The target is a bacterial DUF4222 domain-containing protein: METIRRTRGVPAKRGGRVFDRNLGRFGTIMSARAGYLRIRLDGSRYPTCYHPTWRLDYLDDQGQVIKSTAE

Our starting antibody Fv, with VH and VL each numbered sequentially, is: VH: QVQLVQSGAEVKKPGASVKVSCKASGYNIRLYVMNWMRQAPGQGLEWMGWILAYLNSTTYADKFQGRVTFTLDTSISTAYMELSRLRSDDTAVYYCARRNMSETKSVIDKWGQGTLVTVSS VL: DVVMTQSPLSLPVTLGQPASISCRSSQSVLNGGGEAQLHWYLQKPGQSPQLLIYLASDRDWGVPDRFSGSGSGTDFTLKISRVEAEDVGVYYCMQDLQTPFTFGQGTKLEIK

In silico complex, binder last:
């Protein structure tokens, strides 16, 4: 997780909330694997792999966007 | 109970614009993704995109990029879809449809009654 | 784009008999967790679409248990165990795994 934060410049953390700007779905960061985030979208039982900078909004504990990645 | 009530049918000439309204009740329209679809007469359904007011975020299907705009007025719980530079093949019934967004269920589950837009010279 | 193909496009059925509708996608609609992002809608005559089945097999609230969904990957089936008059309309499968979200062309179920 720390490597992704440093190399990608994103505030990724376990339990962090995100919004998928492509699908229009919220999710929770569960883990990191091989430079990708494992994000469980609301309504899904299992996480899926996300590139940390592709069309994601990163949210703080108050639901405010603290980082928005390009595309 | 969730309910989406759309504006009435419209007749437009080619080159004009149309703005369809979708008034929501039974939930907070600001916090849920609203999708827009259309259905040409005797044809299937086509997704146009979605909007989420909470994050000021929109996605338009590539086919409509540059011609469609989604907006919301949360004070009156109403979503809008505006389609410009209308052509005859834009004749369709237009639907708003909300995505249910709970931790256990995420699917488009509630649709407005539809708005017929007819584009003819 | 994911192309959704339904068969048959027209389905006349005798009241009380079973009906089966196929939906095939041009590529897998499974998410990374193996769940199918595949949903079924019914559009009754003169009405807007209503959700029947989500995630291939889960019935929406209030949907009768004579409706069932199955399948995985690219091949999906909606079954009605005993068709009733209120089941008349056009059935659509839909995927929301990736944008653009896409629908099948529809299956019109009629009582013969």
């Amino acid at each position: 997780m720390e490597t992704i934060r440093r190399t990608r410049g994103v505030p990724a953390k376990r339990g962090g909330r995100v919004f998928d700007r492509n699908l229009g779905r919220f999710g929770t960061i569960m883990s990191a694997r091989a430079g990708y985030l494992r994000i469980r979208l609301d309504g899904s039982r299992y996480p899926t792999c996300y590139h940390p900078t592709w069309r994601l909004d990163y949210l703080d504990d108050q639901g405010q966007v603290i980082k928005s990645t390009a595309e | 109970q969730v309910q989406l009530v759309q504006s009435g049918a419209e007749v437009k000439k080619p080159g004009a614009s149309v703005k369809v309204s979708c008034k929501a009740s039974g939930y907070n329209i600001r916090l849920y993704v609203m999708n827009w679809m259309r259905q040409a007469p005797g044809q299937g359904l086509e997704w146009m995109g979605w909007i989420l007011a909470y994050l000021n975020s929109t996605t338009y299907a590539d086919k409509f990029q540059g011609r469609v705009t989604f907006t919301l007025d949360t004070s009156i719980s109403t979503a809008y879809m505006e389609l410009s530079r209308l052509r005859s093949d834009d004749t369709a019934v237009y639907y708003c449809a909300r995505r249910n967004m709970s931790e256990t269920k995420s699917v488009i589950d509630k649709w407005g009654q539809g708005t017929l837009v007819t584009v003819s010279s | 784009d994911v192309v959704m193909t339904q068969s048959p496009l027209s389905l006349p059925v005798t009241l009380g008999q079973p009906a089966s509708i196929s939906c095939r996608s041009s590529q897998s609609v499974l998410n990374g967790g193996g769940e199918a992002q595949l949903h079924w809608y019914l559009q009754k005559p003169g009405q807007s679409p209503q959700l029947l089945i989500y995630l291939a097999s889960d019935r929406d609230w209030g949907v009768p248990d004579r409706f069932s969904g199955s399948g995985s990957g690219t091949d999906f089936t909606l079954k009605i165990s005993r068709v009733e008059a209120e089941d008349v309309g056009v059935y659509y499968c839909m995927q929301d795994l990736q944008t653009p979200f896409t629908f099948g062309q529809g299956t019109k179920l009629e009582i013969k």

Every structure here is computed, so every effect on binding is a prediction rather than a measurement.

We begin with VH E103Y in CDR-H3, where the glutamate makes a backbone-to-backbone hydrogen bond with target G43. Predicted affinity is essentially unchanged, and the starting design remains the current lead. Tyrosine keeps that bond, which needs no particular side chain, and rests against target D42. Elsewhere, VH T59 loses its hydrogen bond to target R55.

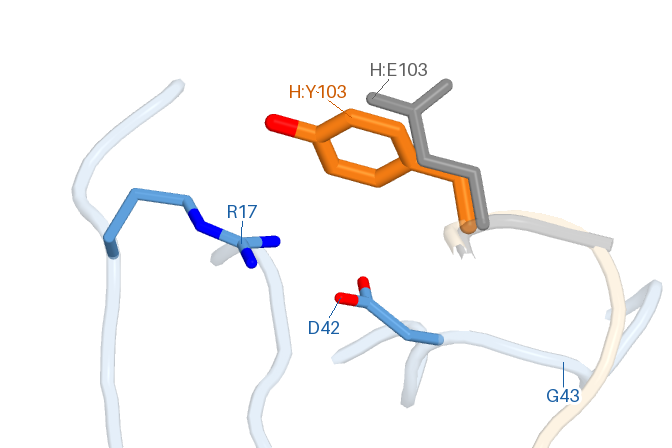
VH E103Y, with the old side chain gray, the new one orange, and target R17, D42 and G43 blue. Throughout, dashed lines are the polar contacts of just the one model drawn; the description keeps to bonds found in a majority of the models.

The next candidate pairs VH L52I in CDR-H2 with VH S106T in CDR-H3. The leucine lies against target F19 and F26, and the serine hydrogen-bonds to target R25. Predicted affinity falls sharply. No reliable bound arrangement emerges, so we have no contacts to inspect. Both mutations add a branch next to the backbone, but we cannot separate their effects here.

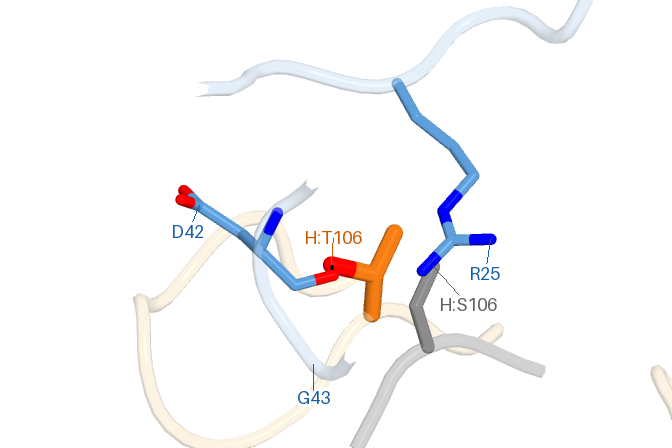
VH S106T beside target R25, D42 and G43.

Now take VL L30D, at a CDR-L1 leucine with no lasting target contact. This candidate is a better predicted binder and becomes the current lead. The aspartate makes no lasting contact either, and VL N31 stops touching target T48, so the contacts do not explain the gain. A negative charge may simply suit this arginine-rich target.

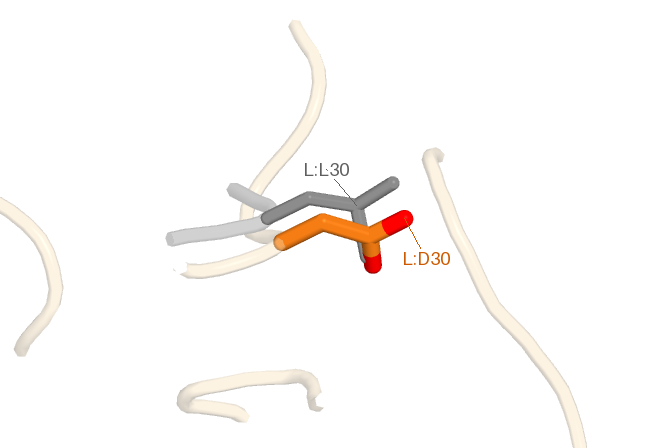
VL L30D, with no target residue near enough to draw.

VH S57M replaces a CDR-H2 serine that only grazes target F19 and R21. The mutation is predicted to destabilize the complex severely, and we leave it behind. Methionine reaches target F19, R21 and D57, but VH W50 loses its hydrogen bond to the backbone of target N22, and VH T59 its bond to target R55. The longer side chain probably disturbs its neighbors.

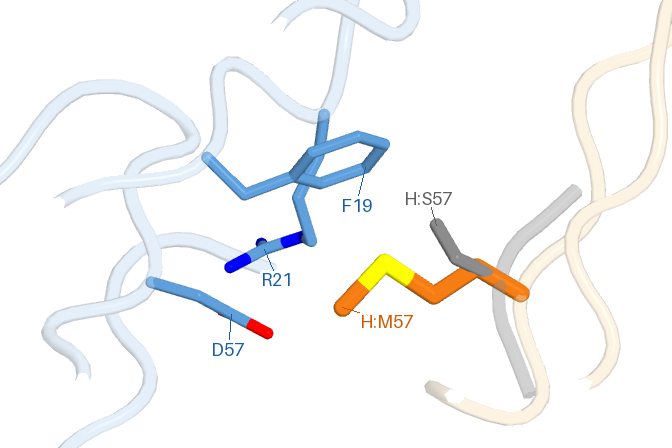
VH S57M with target F19, R21 and D57.

With VH E103N, we return to the glutamate whose backbone bonds to target G43. This candidate is a poorer predicted binder than the current lead. Asparagine preserves that bond and adds one to target R40, while VH T59 lets go of target R55. Tyrosine also removed the charge and that R55 bond without penalty, so the cause is unclear.

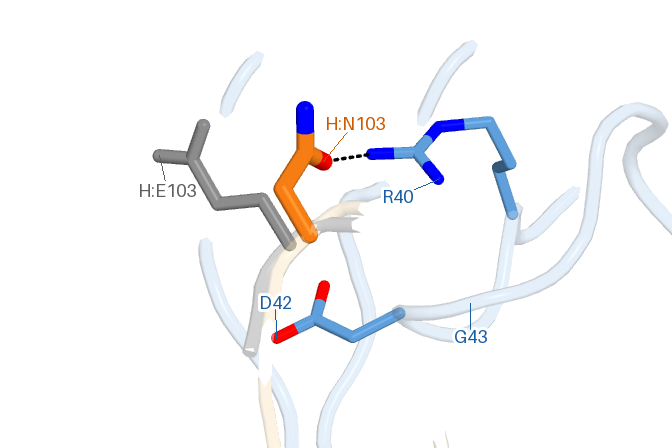
VH E103N near target R40, D42 and G43.

Next come VH W50N and VH Y54L, together in CDR-H2. The tryptophan covers target F19 and R21 through G24 and bonds to the N22 backbone; the tyrosine touches target F26 and bonds to the G63 backbone. The pair is computed to be highly unfavorable and is dropped. The Fv cannot be placed with confidence. Losing the broad indole surface is a plausible cause, though neither mutation is tested alone.

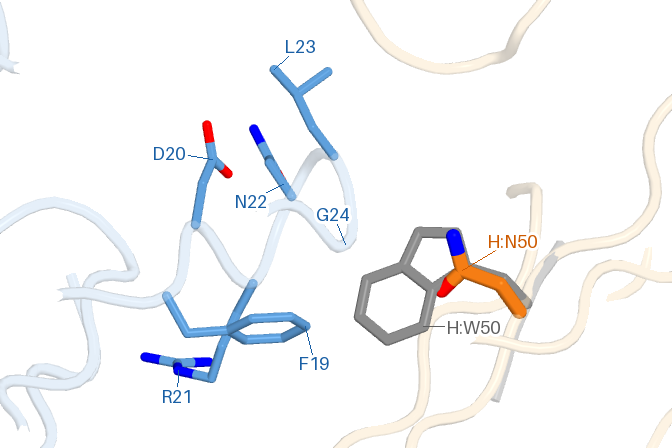
VH W50N and the target stretch from F19 to G24.

Another candidate combines VL G33A in CDR-L1 with VL D58E in CDR-L2. The glycine brushes target Y46, and the aspartate has no consistent partner. Predicted affinity falls, so the current lead stays. Alanine now sits against target Y46, glutamate finds no partner, and VH T59 loses its bond to target R55. The loop may need glycine's flexibility, but either mutation could be responsible.

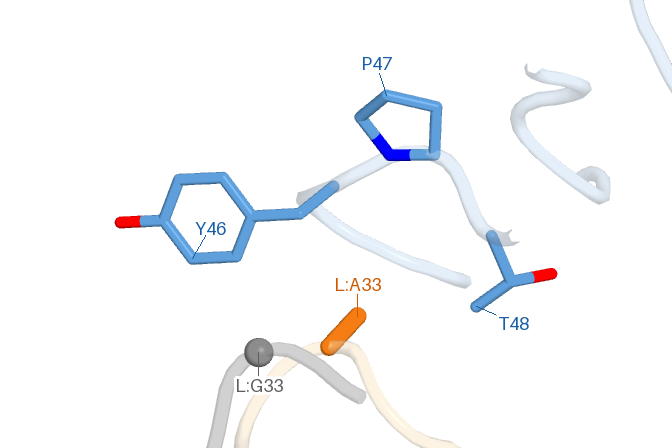
VL G33A alongside target Y46, P47 and T48.

Now consider VH L52I alone, at the leucine contacting target F19 and F26. It yields a much poorer predicted binder. Isoleucine still touches both rings, yet hydrogen bonds vanish from VH W50 to target N22, VH T59 to target R55, and VH S106 to target R25. Its branching apparently shifts the surrounding fit, which could also account for the earlier result with VH S106T.

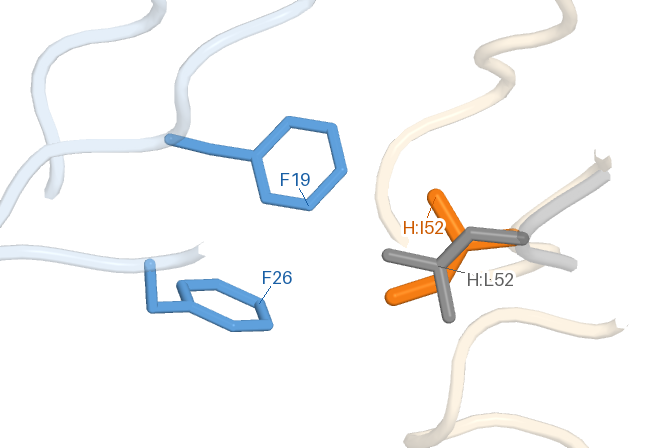
VH L52I next to target F19 and F26.

VH Y54K exchanges the tyrosine that touches target F26 and bonds to the backbone of target G63. Predicted affinity rises, and this becomes the current lead. Lysine merely skims target G63, so added contact cannot be the reason. Perhaps a flexible, charged side chain is more comfortable here than a ring.

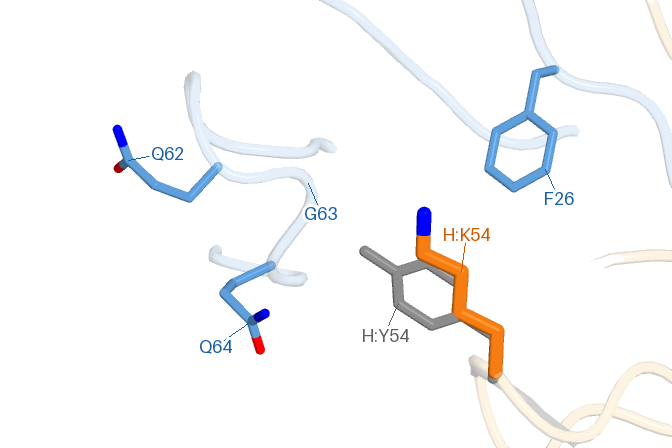
VH Y54K with target F26, Q62, G63 and Q64.

On that background we have VH Y32H and VH L52F. The CDR-H1 tyrosine has no persistent target contact, while the leucine meets target F19 and F26. Together they are predicted to stabilize the complex, and both join the current lead. Histidine remains unengaged, phenylalanine meets the same rings, and VH E103 gains contact with target D42. Aromatic packing is an attractive explanation, but we cannot credit either mutation separately.

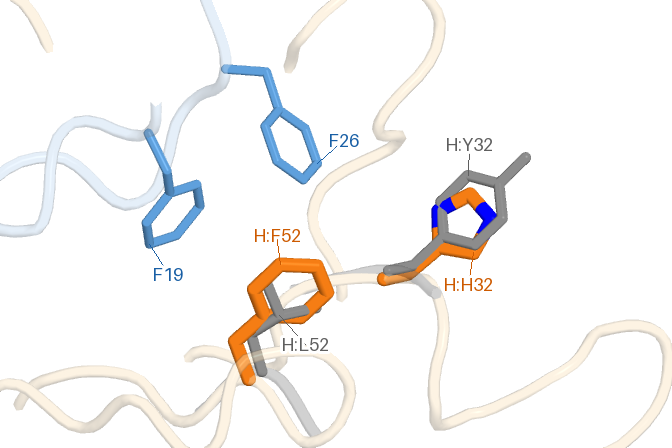
VH L52F and VH Y32H, shown with target F19 and F26.

VL L97A shortens a CDR-L3 leucine in glancing contact with target L23. The mutation is computed to be neutral and is not kept. Alanine makes similarly faint contact, and VL E35 comes away from target Y46. The leucine's bulk seems to contribute little.

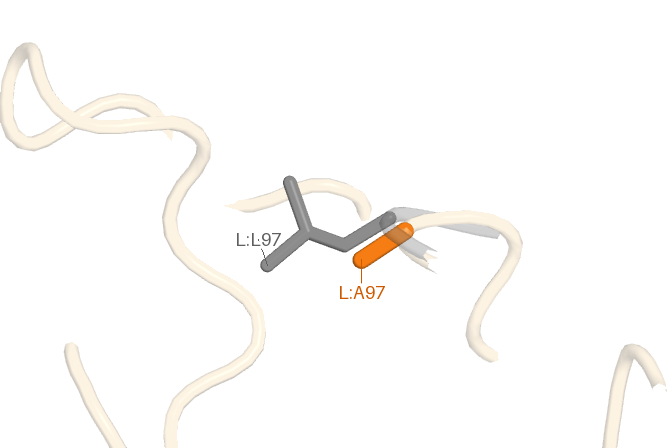
VL L97A, with no target residue within drawing range.

In CDR-H3, VH M101F replaces a methionine that leans on target F26. Predicted affinity falls steeply, so methionine stays. Phenylalanine still touches target F26, but VH E103 loses target D42, and VL E35 loses target Y46 and its salt bridge to target R45. A rigid ring may push the partners out of alignment where methionine can bend to fit.

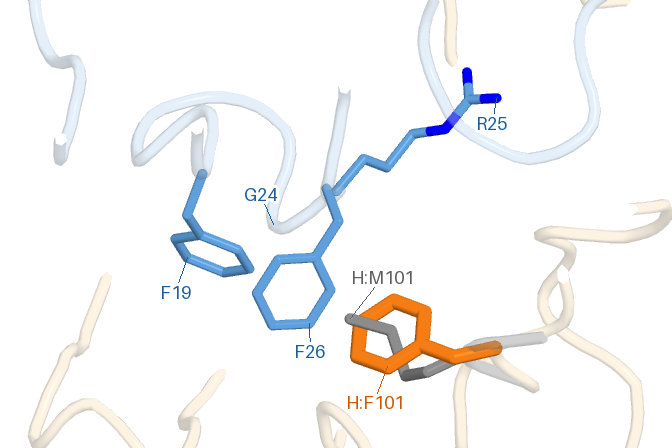
VH M101F among target F19, G24, R25 and F26.

The following candidate carries VL E35D and VL L97I. The CDR-L1 glutamate contacts target R45 and Y46, forming a salt bridge with R45 and a hydrogen bond to its backbone; the leucine grazes target L23. Predicted affinity holds level, and the current lead stands. Aspartate keeps the R45 interactions, touches target S44 and bonds to the Y46 backbone, while isoleucine remains peripheral. VH T59 loses its bond to target R55 and VL T99 releases target N22, so gains and losses may cancel.

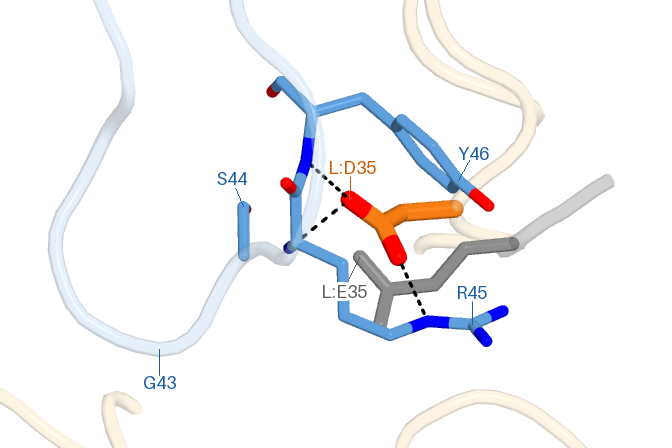
VL E35D facing target G43, S44, R45 and Y46.

VH S57V is then paired with VL L97I. The serine lightly touches target F19 and R21, as the leucine does target L23. This is a comparable predicted binder, and neither mutation is kept. Valine settles against target F19 and R21, isoleucine changes little, and VH T59 loses its bond to target R55. Unlike methionine, the compact valine spares the VH W50 hydrogen bond, which may be why it is tolerated.

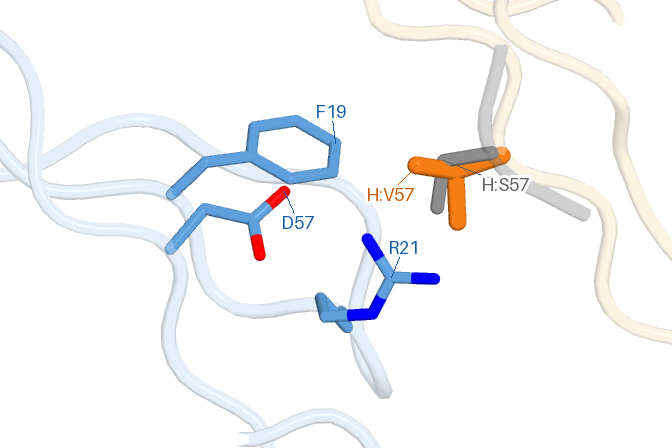
VH S57V beside target F19, R21 and D57.

Now combine VH L55F with VL D58G. The CDR-H2 leucine contacts target F19, F26 and V65, and the aspartate just reaches target R45. The complex is predicted to be about as stable, leaving the current lead in place. Phenylalanine extends the contact to target L59, and glycine has no steady partner. Any benefit may be offset as VH S106 loses its bond to target R25 and VL E35 leaves target Y46.

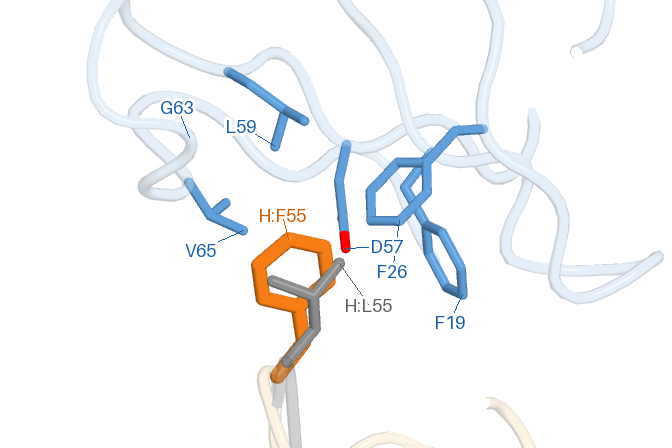
VH L55F with target F19, F26, D57, L59, G63 and V65.

The best design overall carries VL L30D with VH Y32H, L52F and Y54K, and is a far better predicted binder than the start: VH: QVQLVQSGAEVKKPGASVKVSCKASGYNIRLHVMNWMRQAPGQGLEWMGWIFAKLNSTTYADKFQGRVTFTLDTSISTAYMELSRLRSDDTAVYYCARRNMSETKSVIDKWGQGTLVTVSS VL: DVVMTQSPLSLPVTLGQPASISCRSSQSVDNGGGEAQLHWYLQKPGQSPQLLIYLASDRDWGVPDRFSGSGSGTDFTLKISRVEAEDVGVYYCMQDLQTPFTFGQGTKLEIK

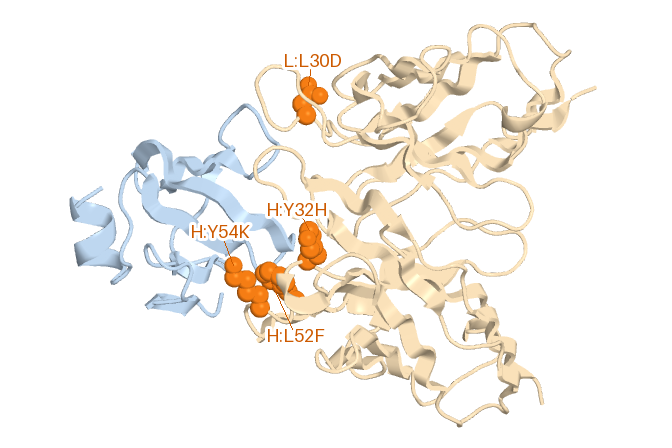
The whole final complex, with the target pale blue, the binder pale orange and the mutated side chains as orange spheres.

So what does this target want? The predictions favor a hydrophobic cover over target F19, F26 and the intervening turn: tryptophan at VH 50, phenylalanine or leucine at VH 52 and 55, and flexible methionine at VH 101, with VL F101 against target L23.

Around that core, they favor polar partners: an acid at VL 35 for target R45, hydrogen bonds from VH S106 and VL Q37 to target R25, and bonds from VH W50, T59 and E103 to the target backbone. At the margins, aspartate at VL 30 and lysine at VH 54 are computed to help with little direct contact.

The predictions argue against isoleucine at VH 52, methionine at VH 57, phenylalanine at VH 101 and asparagine at VH 103. Added contact alone does not reliably raise predicted affinity, so judge each new side chain also by what its neighbors lose.